The target was an archaeal DUF192 domain-containing protein, possibly just one domain of it: MIQNKTKNKILTDESKLLSNPWEQSKGLMFSKKKGDYGLIFDFGKERQVSLHMFFVFYSIDVLFLDSNKKVVDMKQGFKPFTTYTAKKRVKYVLELPNKVISLTNTSLGDLISIK

The starting design was a 94-residue helical minibinder: SRKTLKAAYRRALRDARKLRRQSGAAARILYAAYSLESFVLARRLGLDEETLERRRRTAERYLAKVEAEEETLTEEQREFVKRARETMDEVEAQ

Computed backbone of the complex, before any changes:
Amino acid sequence: MIQNKTKNKILTDESKLLSNPWEQSKGLMFSKKKGDYGLIFDFGKERQVSLHMFFVFYSIDVLFLDSNKKVVDMKQGFKPFTTYTAKKRVKYVLELPNKVISLTNTSLGDLISIK
Amino acid sequence: SRKTLKAAYRRALRDARKLRRQSGAAARILYAAYSLESFVLARRLGLDEETLERRRRTAERYLAKVEAEEETLTEEQREFVKRARETMDEVEAQ
């Protein structure tokens, strides 16, 4: 479960922590759209991160978190076959279903809980 | 946009190069996937025929290599490779 503690909203009920290089590199490539499922990337320390949506055939929302799990950047409606580079150094990336950010009123500075 | 596509193309090539230095089936599968990505992007960018053919040959070569290793792959890896082959076939049929 991924929760926005600041807004007291559930972002997704189901989640997967991607802990090995295969899972992190594969991400959502060639996957089917799921309505209530989040991927958690943990890079171990804060770093510059760039994402791509190659071979992902649906839009998603993305949260970028610092080491305290505070939202420091967001990408809403991240489209297939595009890229995005986080505006801040981040330790975590959350790949979420499309529109979750708007539906939960998630904002920069919000604190996220990952269970 | 064309600027976004160029950045993605260069990233696919850089990521593929990083994977060449790694060992194991997962690295080879991802190399094939990024090679395929670079071919798709080269076509969308309208790059010259020499570049397109180089990207195509590289993608086909490495996809074929991982398919030849099918018996040593996990089920998840086999499915990923199958989807990559389907994508390659669709792209070449266009």
């Amino acid at each position: 479960m991924i929760q926005n503690k600041t807004k007291n909203k559930i972002l997704t009920d189901e989640s997967k922590l991607l802990s090995n290089p295969w899972e992190q590199s594969k991400g959502l490539m060639f996957s089917k759209k799921k309505g209530d499922y989040g991927l958690i990337f943990d890079f171990g320390k804060e770093r510059q991160v760039s994402l791509h949506m190659f071979f992902v055939f649906y839009s998603i929302d993305v949260l970028f978190l610092d080491s305290n799990k505070k939202v420091v950047d967001m990408k809403q409606g991240f489209k297939p076959f595009t890229t995005y580079t986080a505006k801040k150094r981040v330790k975590y990336v959350l790949e979420l279903p499309n529109k979750v950010i708007s539906l939960t009123n998630t904002s920069l500075g919000d604190l996220i809980s990952i269970k | 946009s064309r600027k976004t596509l160029k950045a993605a193309y260069r990233r696919a090539l850089r990521d593929a190069r990083k994977l060449r230095r790694q060992s194991g089936a997962a690295a080879r599968i991802l190399y094939a996937a990024y090679s395929l990505e670079s071919f798709v992007l080269a076509r969308r960018l309208g790059l010259d025929e020499e570049t397109l053919e180089r990207r195509r040959r590289t993608a086909e070569r490495y996809l074929a290599k991982v398919e030849a290793e099918e018996e040593t792959l996990t089920e998840e890896q086999r499915e990923f490779v199958k989807r990559a082959r389907e994508t390659m076939d669709e792209v070449e049929a266009q």

The site on the target was rich in aromatic side chains. It comprised P21, W22, S25 and K26 in helical structure, S50, H52, T83 and T85 on strands, and M29, F30, F54, F55, F57, F81 and T82 in loops. All structures and binding effects here came from computation, not measurement. Each mutant was built on the best design so far, the current lead, and compared with it.

The first mutant was L36→F + F80→I, in binder helices 2 and 4. The starting design had no reliable placement on the target, so neither original residue had known partners. The pair underperformed in silico. The mutant could not be placed with confidence either, leaving no contacts to explain the result.

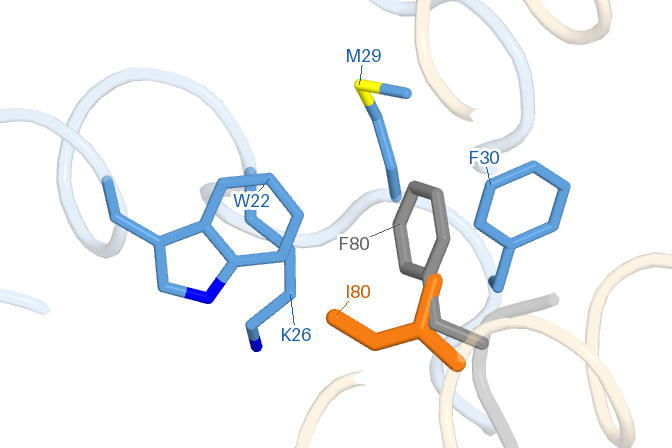
Binder replacement F80→I is shown with target W22, K26, M29 and F30, with the old side chain gray, the new one orange and the target's residues blue. These views use one predicted model apiece and draw its polar contacts as dashes; the discussion ignores those that don't recur across predictions.

L5→Y + A33→H put larger, more polar side chains into helices 1 and 2 of the starting design, again at positions with unknown partners. The predicted effect was negative. The binding mode remained uncertain, and so did the cause.

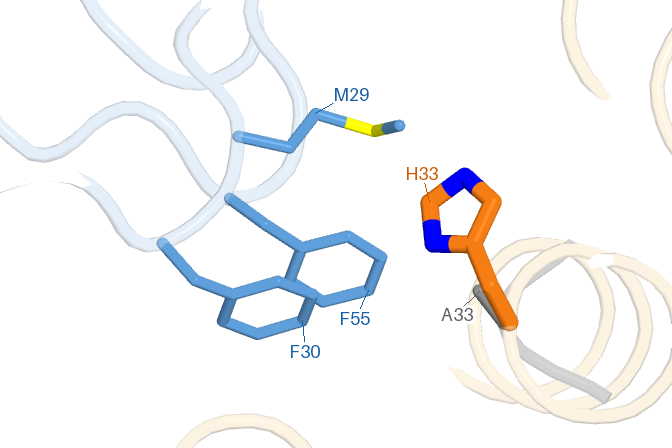
Binder replacement A33→H is shown with target M29, F30 and F55.

A33→V + F80→D added a little bulk to helix 2 and traded a ring for a carboxylate in helix 4, with no established contacts for either old residue. This mutant underperformed the starting design in silico. It offered no trustworthy interface from which to read a reason.

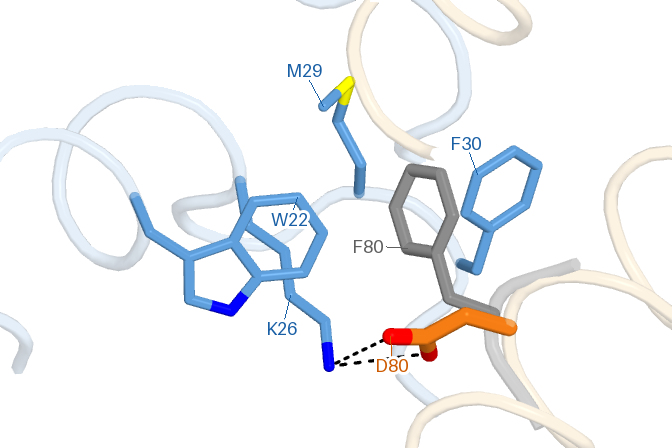
Binder replacement F80→D is shown with target W22, K26, M29 and F30.

A26→I + E76→D enlarged a hydrophobic side chain in helix 2 and shortened an acidic one in helix 4, neither of which had assignable partners. The predicted effect was large and positive, and this mutant became the current lead.

There was now a well-defined complex. Binder I26 rested against target P21 and W22, while binder D76 formed a hydrogen bond to target W22 and a salt bridge with target K26. Isoleucine offers more nonpolar surface than alanine, and aspartate holds its charge on a less flexible arm than glutamate. Together they plausibly anchored the binder around the tryptophan, although neither was tested alone.

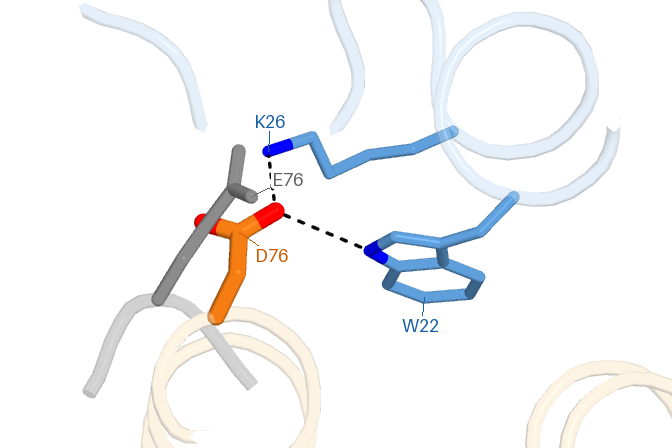
Binder replacement E76→D is shown with target W22 and K26.

Y34→F removed a single hydroxyl from helix 2. In the current lead, this tyrosine hydrogen-bonded to target H52 and lay against both H52 and F54. The mutant underperformed by a wide margin in silico, and its position on the target became uncertain. Since phenylalanine keeps the ring, the missing hydrogen bond was the likeliest cause.

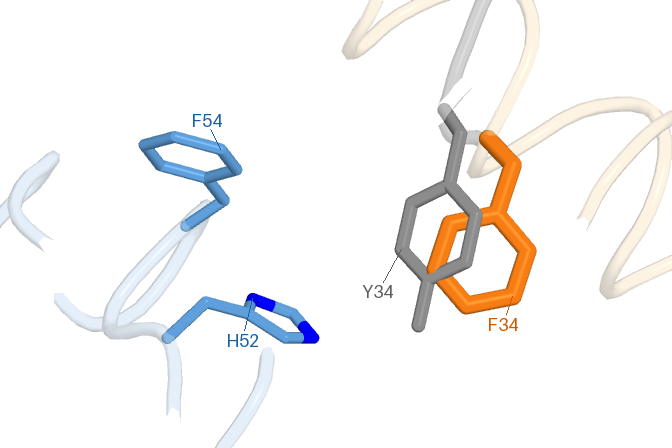
Binder replacement Y34→F is shown with target H52 and F54.

L36→I changed only the branching of a helix 2 side chain that touched target F55. The predicted effect was strongly negative. The isoleucine still reached F55, but packing was lost between binder R11 and target H52, and between binder V40 and target F81. Isoleucine branches closer to the backbone and suits helices less well than leucine, so it may have shifted the fit along the interface.

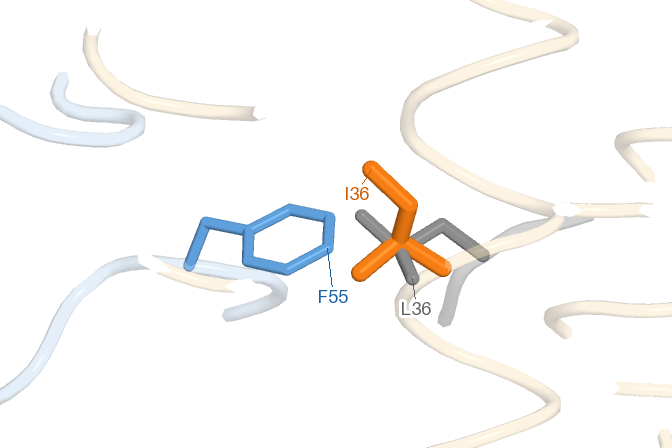
Binder replacement L36→I is shown with target F55.

R11→N + Y34→F altered two neighbours of target H52. Binder R11, in helix 1, had hydrogen-bonded to the backbone and side chain of target S50 and contacted S50, H52, F54 and T83, while binder Y34 had bonded to H52. In silico, the mutant fell far short of the current lead.

The shorter N11 reached only target T83, through a hydrogen bond and packing. Binder F34 stayed against target H52 and F54 without the hydrogen bond, and binder V40 lost target F81. Reduced polar anchoring was a reasonable explanation, but Y34→F had been very costly alone, so the asparagine's share was unclear.

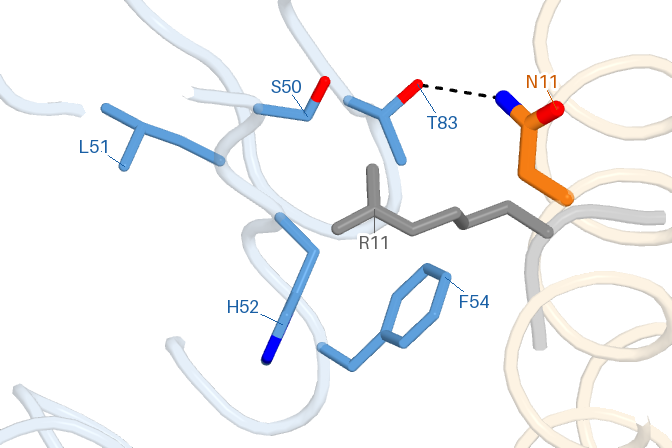
Binder replacement R11→N is shown with target S50, L51, H52, F54 and T83.

L41→Q + F80→L involved two separate hydrophobic contacts. Binder L41 in helix 2 had leaned on target F81, and binder F80 in helix 4 had nestled among target W22, K26, M29 and F30. A large negative effect was predicted, and no dependable binding mode remained. Either the polar glutamine beside a phenyl ring or the smaller side chain at position 80 could have been responsible.

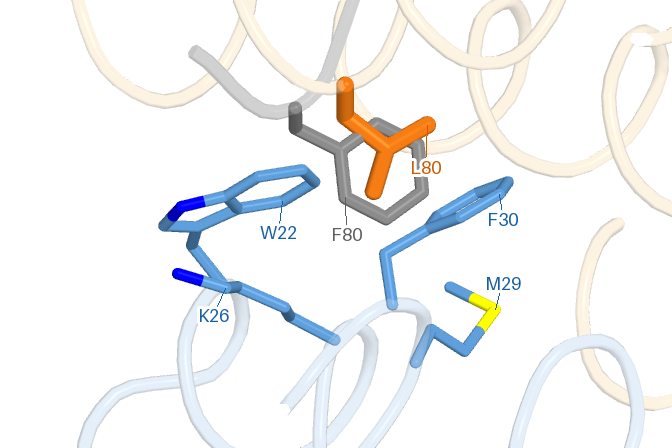
Binder replacement F80→L is shown with target W22, K26, M29 and F30.

L30→M + F80→Y changed a helix 2 leucine that touched target S25 and added a hydroxyl to the ring lying among target W22, K26, M29 and F30. It underperformed heavily in silico and could not be placed reliably. Burying a hydroxyl in largely nonpolar surroundings may have been costly, but its effect could not be separated from the methionine's.

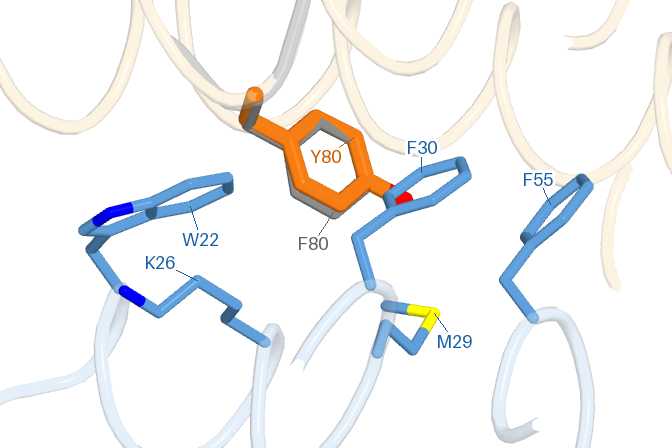
Binder replacement F80→Y, laid onto the earlier design's pose, is shown with target W22, K26, M29, F30 and F55.

F80→L was then made alone, removing the ring that met target W22, K26, M29 and F30. The predicted effect was sharply negative, with no convincing arrangement of the two proteins. Hydrophobicity alone was apparently insufficient here, perhaps because leucine lacks the broad, flat face needed to span these neighbours.

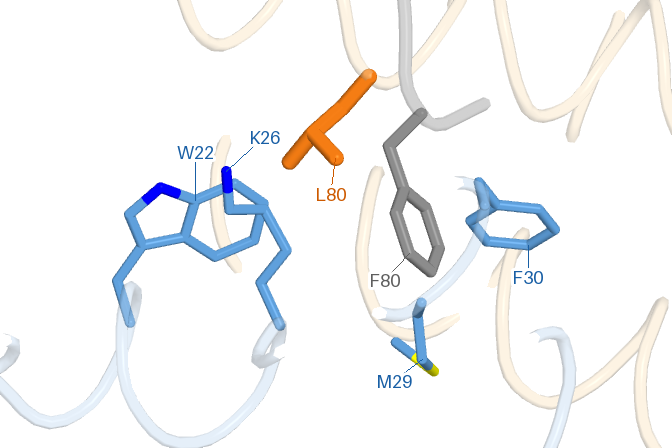
Target W22, K26, M29 and F30 are drawn around binder replacement F80→L.

D15→Y + T87→Y introduced tyrosines into helices 1 and 4. Binder D15 had only grazed target H52, and binder T87 had contacted target F55. The mutant outperformed the current lead in silico and took its place, carrying I26 and D76 along.

Binder Y15 lay against target H52 and F54, and binder Y87 spread across target F30, F55 and F57. Binder A8 also picked up target F54, while binder R11 gave up its bond to the target S50 backbone and its packing on S50 and H52. The longer side chains probably covered enough aromatic surface to outweigh those losses, though the credit belonged to the pair.

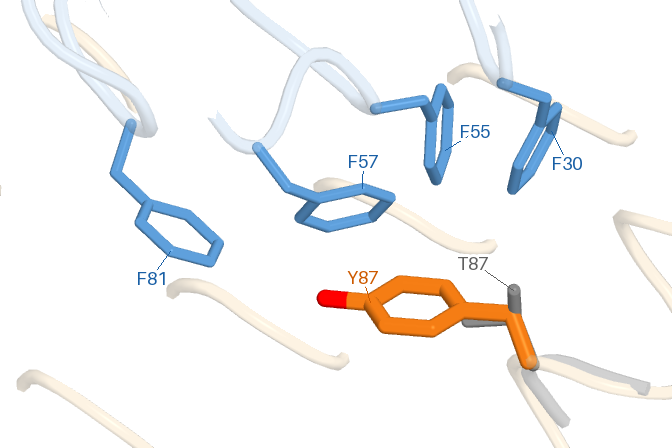
Binder replacement T87→Y is shown with target F30, F55, F57 and F81.

L36→Y + D76→V enlarged the helix 2 residue on target F55 and removed the helix 4 carboxylate that engaged target W22 and K26. It greatly underperformed in silico, and the complex was no longer well defined. Valine can make neither the hydrogen bond nor the salt bridge, and tyrosine may have crowded F55, so either was a plausible cause.

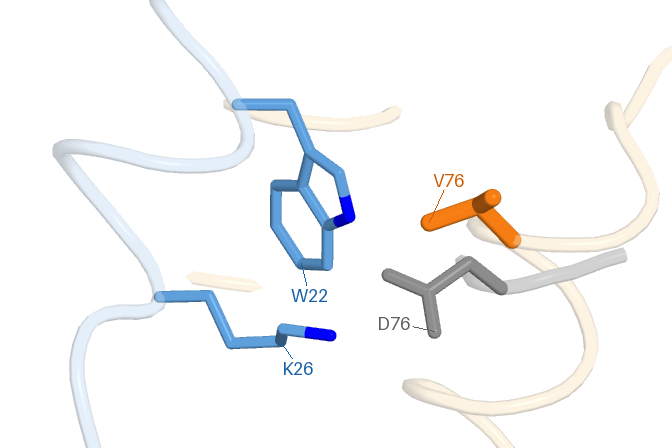
Binder replacement D76→V, laid onto the earlier design's pose, is shown with target W22 and K26.

F80→I put a branched aliphatic side chain in place of the ring contacting target W22, K26, M29 and F30. The predicted effect was large and negative. As with leucine, the binder had no credible placement, which again suggested that the ring's size and shape mattered.

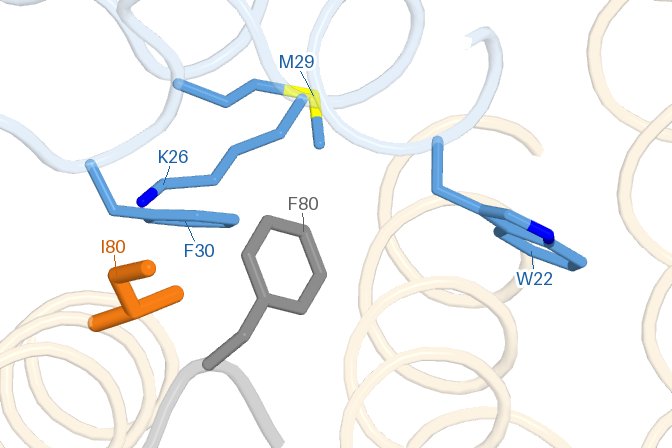
Target W22, K26, M29 and F30 are drawn around binder replacement F80→I.

A8→G + Y34→A trimmed two side chains that touched target F54, in helices 1 and 2. The tyrosine had also packed against and hydrogen-bonded to target H52. This mutant underperformed severely in silico.

Binder G8 hardly reached F54, binder A34 made no consistent target contact, and binder Y15 lost H52. New contacts from binder R11 to target F54 and binder E37 to target F81 did not compensate. The likely problem was poorer coverage of H52 and F54, possibly compounded by glycine loosening helix 1.

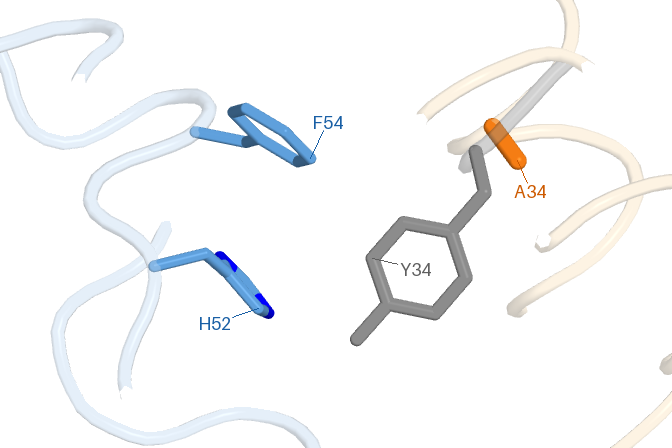
Binder replacement Y34→A is shown with target H52 and F54.

L30→A + Y87→F shortened the helix 2 residue on target S25 and took the hydroxyl off the helix 4 ring over target F30, F55 and F57. The predicted effect was strongly negative, and the binding mode became unclear. A gap left by the leucine was one possibility, but no contacts were available to show which replacement was at fault.

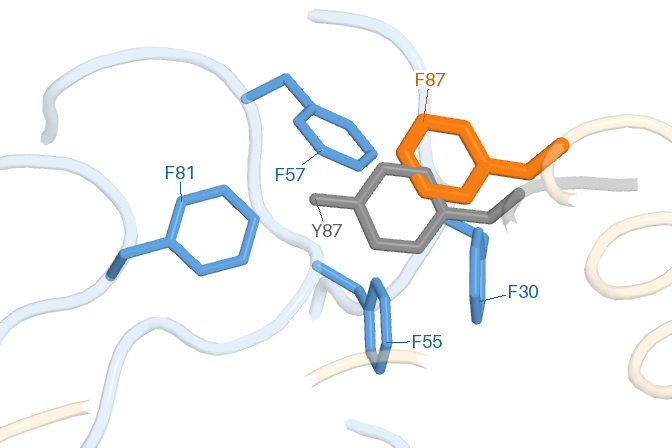
Binder replacement Y87→F is shown with target F30, F55, F57 and F81.

F80→V placed a much smaller hydrophobic residue where phenylalanine had met target W22, K26, M29 and F30. In silico it underperformed by a large margin, with no reliable fit to the target. Like leucine and isoleucine, valine presumably could not fill the space the ring had occupied.

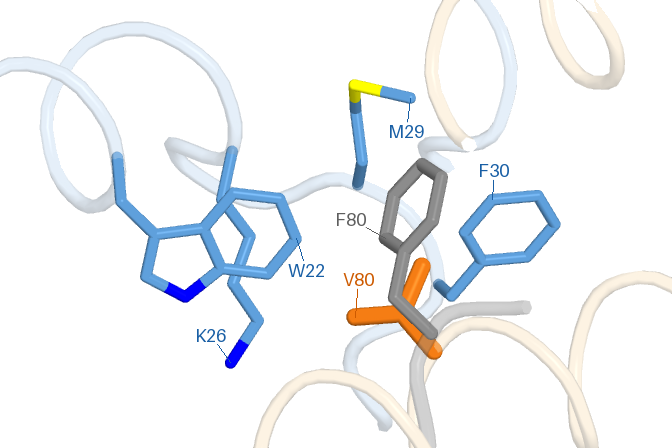
Binder replacement F80→V is shown with target W22, K26, M29 and F30.

E37→A cut back a helix 2 glutamate that lay against target F54 and F55. The predicted effect was positive, and the mutant became the current lead.

Alanine kept both contacts. Binder V40 and Y87 each gained contact with target F81, while binder A8 lost target F54. A carboxylate is costly to bury against phenyl rings, so a small, nonpolar, helix-friendly residue probably relieved that penalty and let its neighbours settle closer.

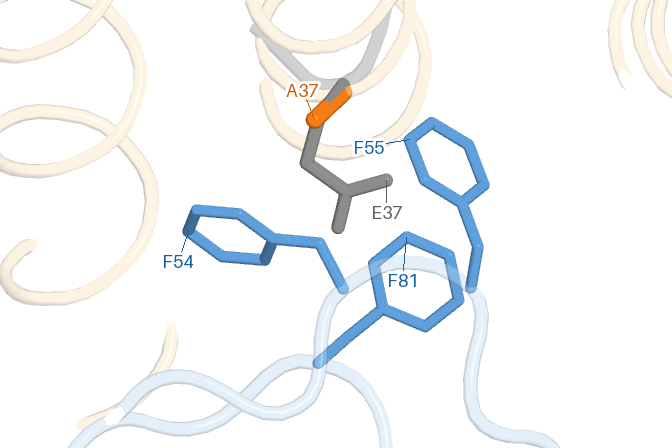
Binder replacement E37→A is shown with target F54, F55 and F81.

Y87→K exchanged the helix 4 ring touching target F30, F55, F57 and F81 for a long, charged side chain. The predicted effect was roughly neutral, and the current lead was kept. Lysine still contacted F30, F55 and F57 but missed F81, and binder R83 lost its hydrogen bond to the target F30 backbone. Lysine's methylene chain could apparently stand in for much of the ring, suggesting that aromaticity was not essential here.

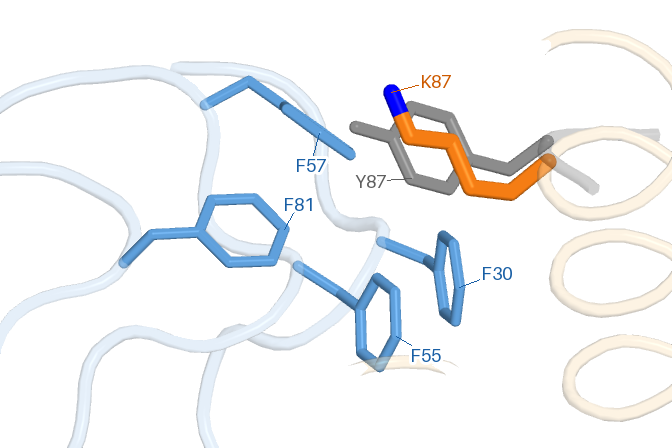
Binder replacement Y87→K is shown with target F30, F55, F57 and F81.

The best design overall carried D15→Y + A26→I + E37→A + E76→D + T87→Y. It far outperformed the starting design in silico and had a confidently predicted interface.

Its sequence was: SRKTLKAAYRRALRYARKLRRQSGAIARILYAAYSLASFVLARRLGLDEETLERRRRTAERYLAKVEAEEETLTEDQREFVKRAREYMDEVEAQ

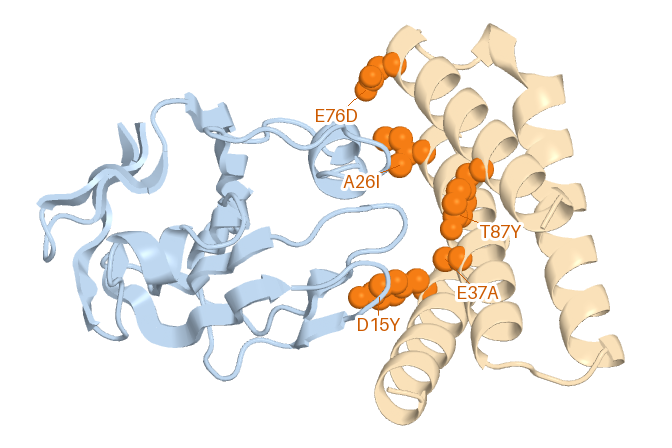
The whole final complex is shown with the target pale blue, the binder pale orange and the side chains that differ from the start as orange spheres.

The predictions favored a binder that covered the target's aromatic surface and secured it with a few well-placed polar groups. Around target W22, that meant a hydrophobic residue such as isoleucine at binder position 26, aspartate at 76 to engage target W22 and K26, and above all phenylalanine at 80. Around target H52 and F54, they favored binder Y34 with its hydroxyl intact, accompanied by Y15, with binder R11 bonding to target S50. Against the target's loop phenylalanines, they favored leucine at binder position 36, a small nonpolar residue at 37 and a long side chain at 87, where tyrosine and lysine fared similarly. Binder V40, L41 and R44 covered target F81, and binder R83 and A84 met target F30.

The clearest things to avoid in the binder, according to the predictions, were aliphatic residues at 80, loss of the hydroxyl at 34, isoleucine at 36 and glutamate at 37. Replacements of binder A8, R11, L30, L41 and D76 also fared poorly, but only in pairs, so the case for keeping each of them was less certain.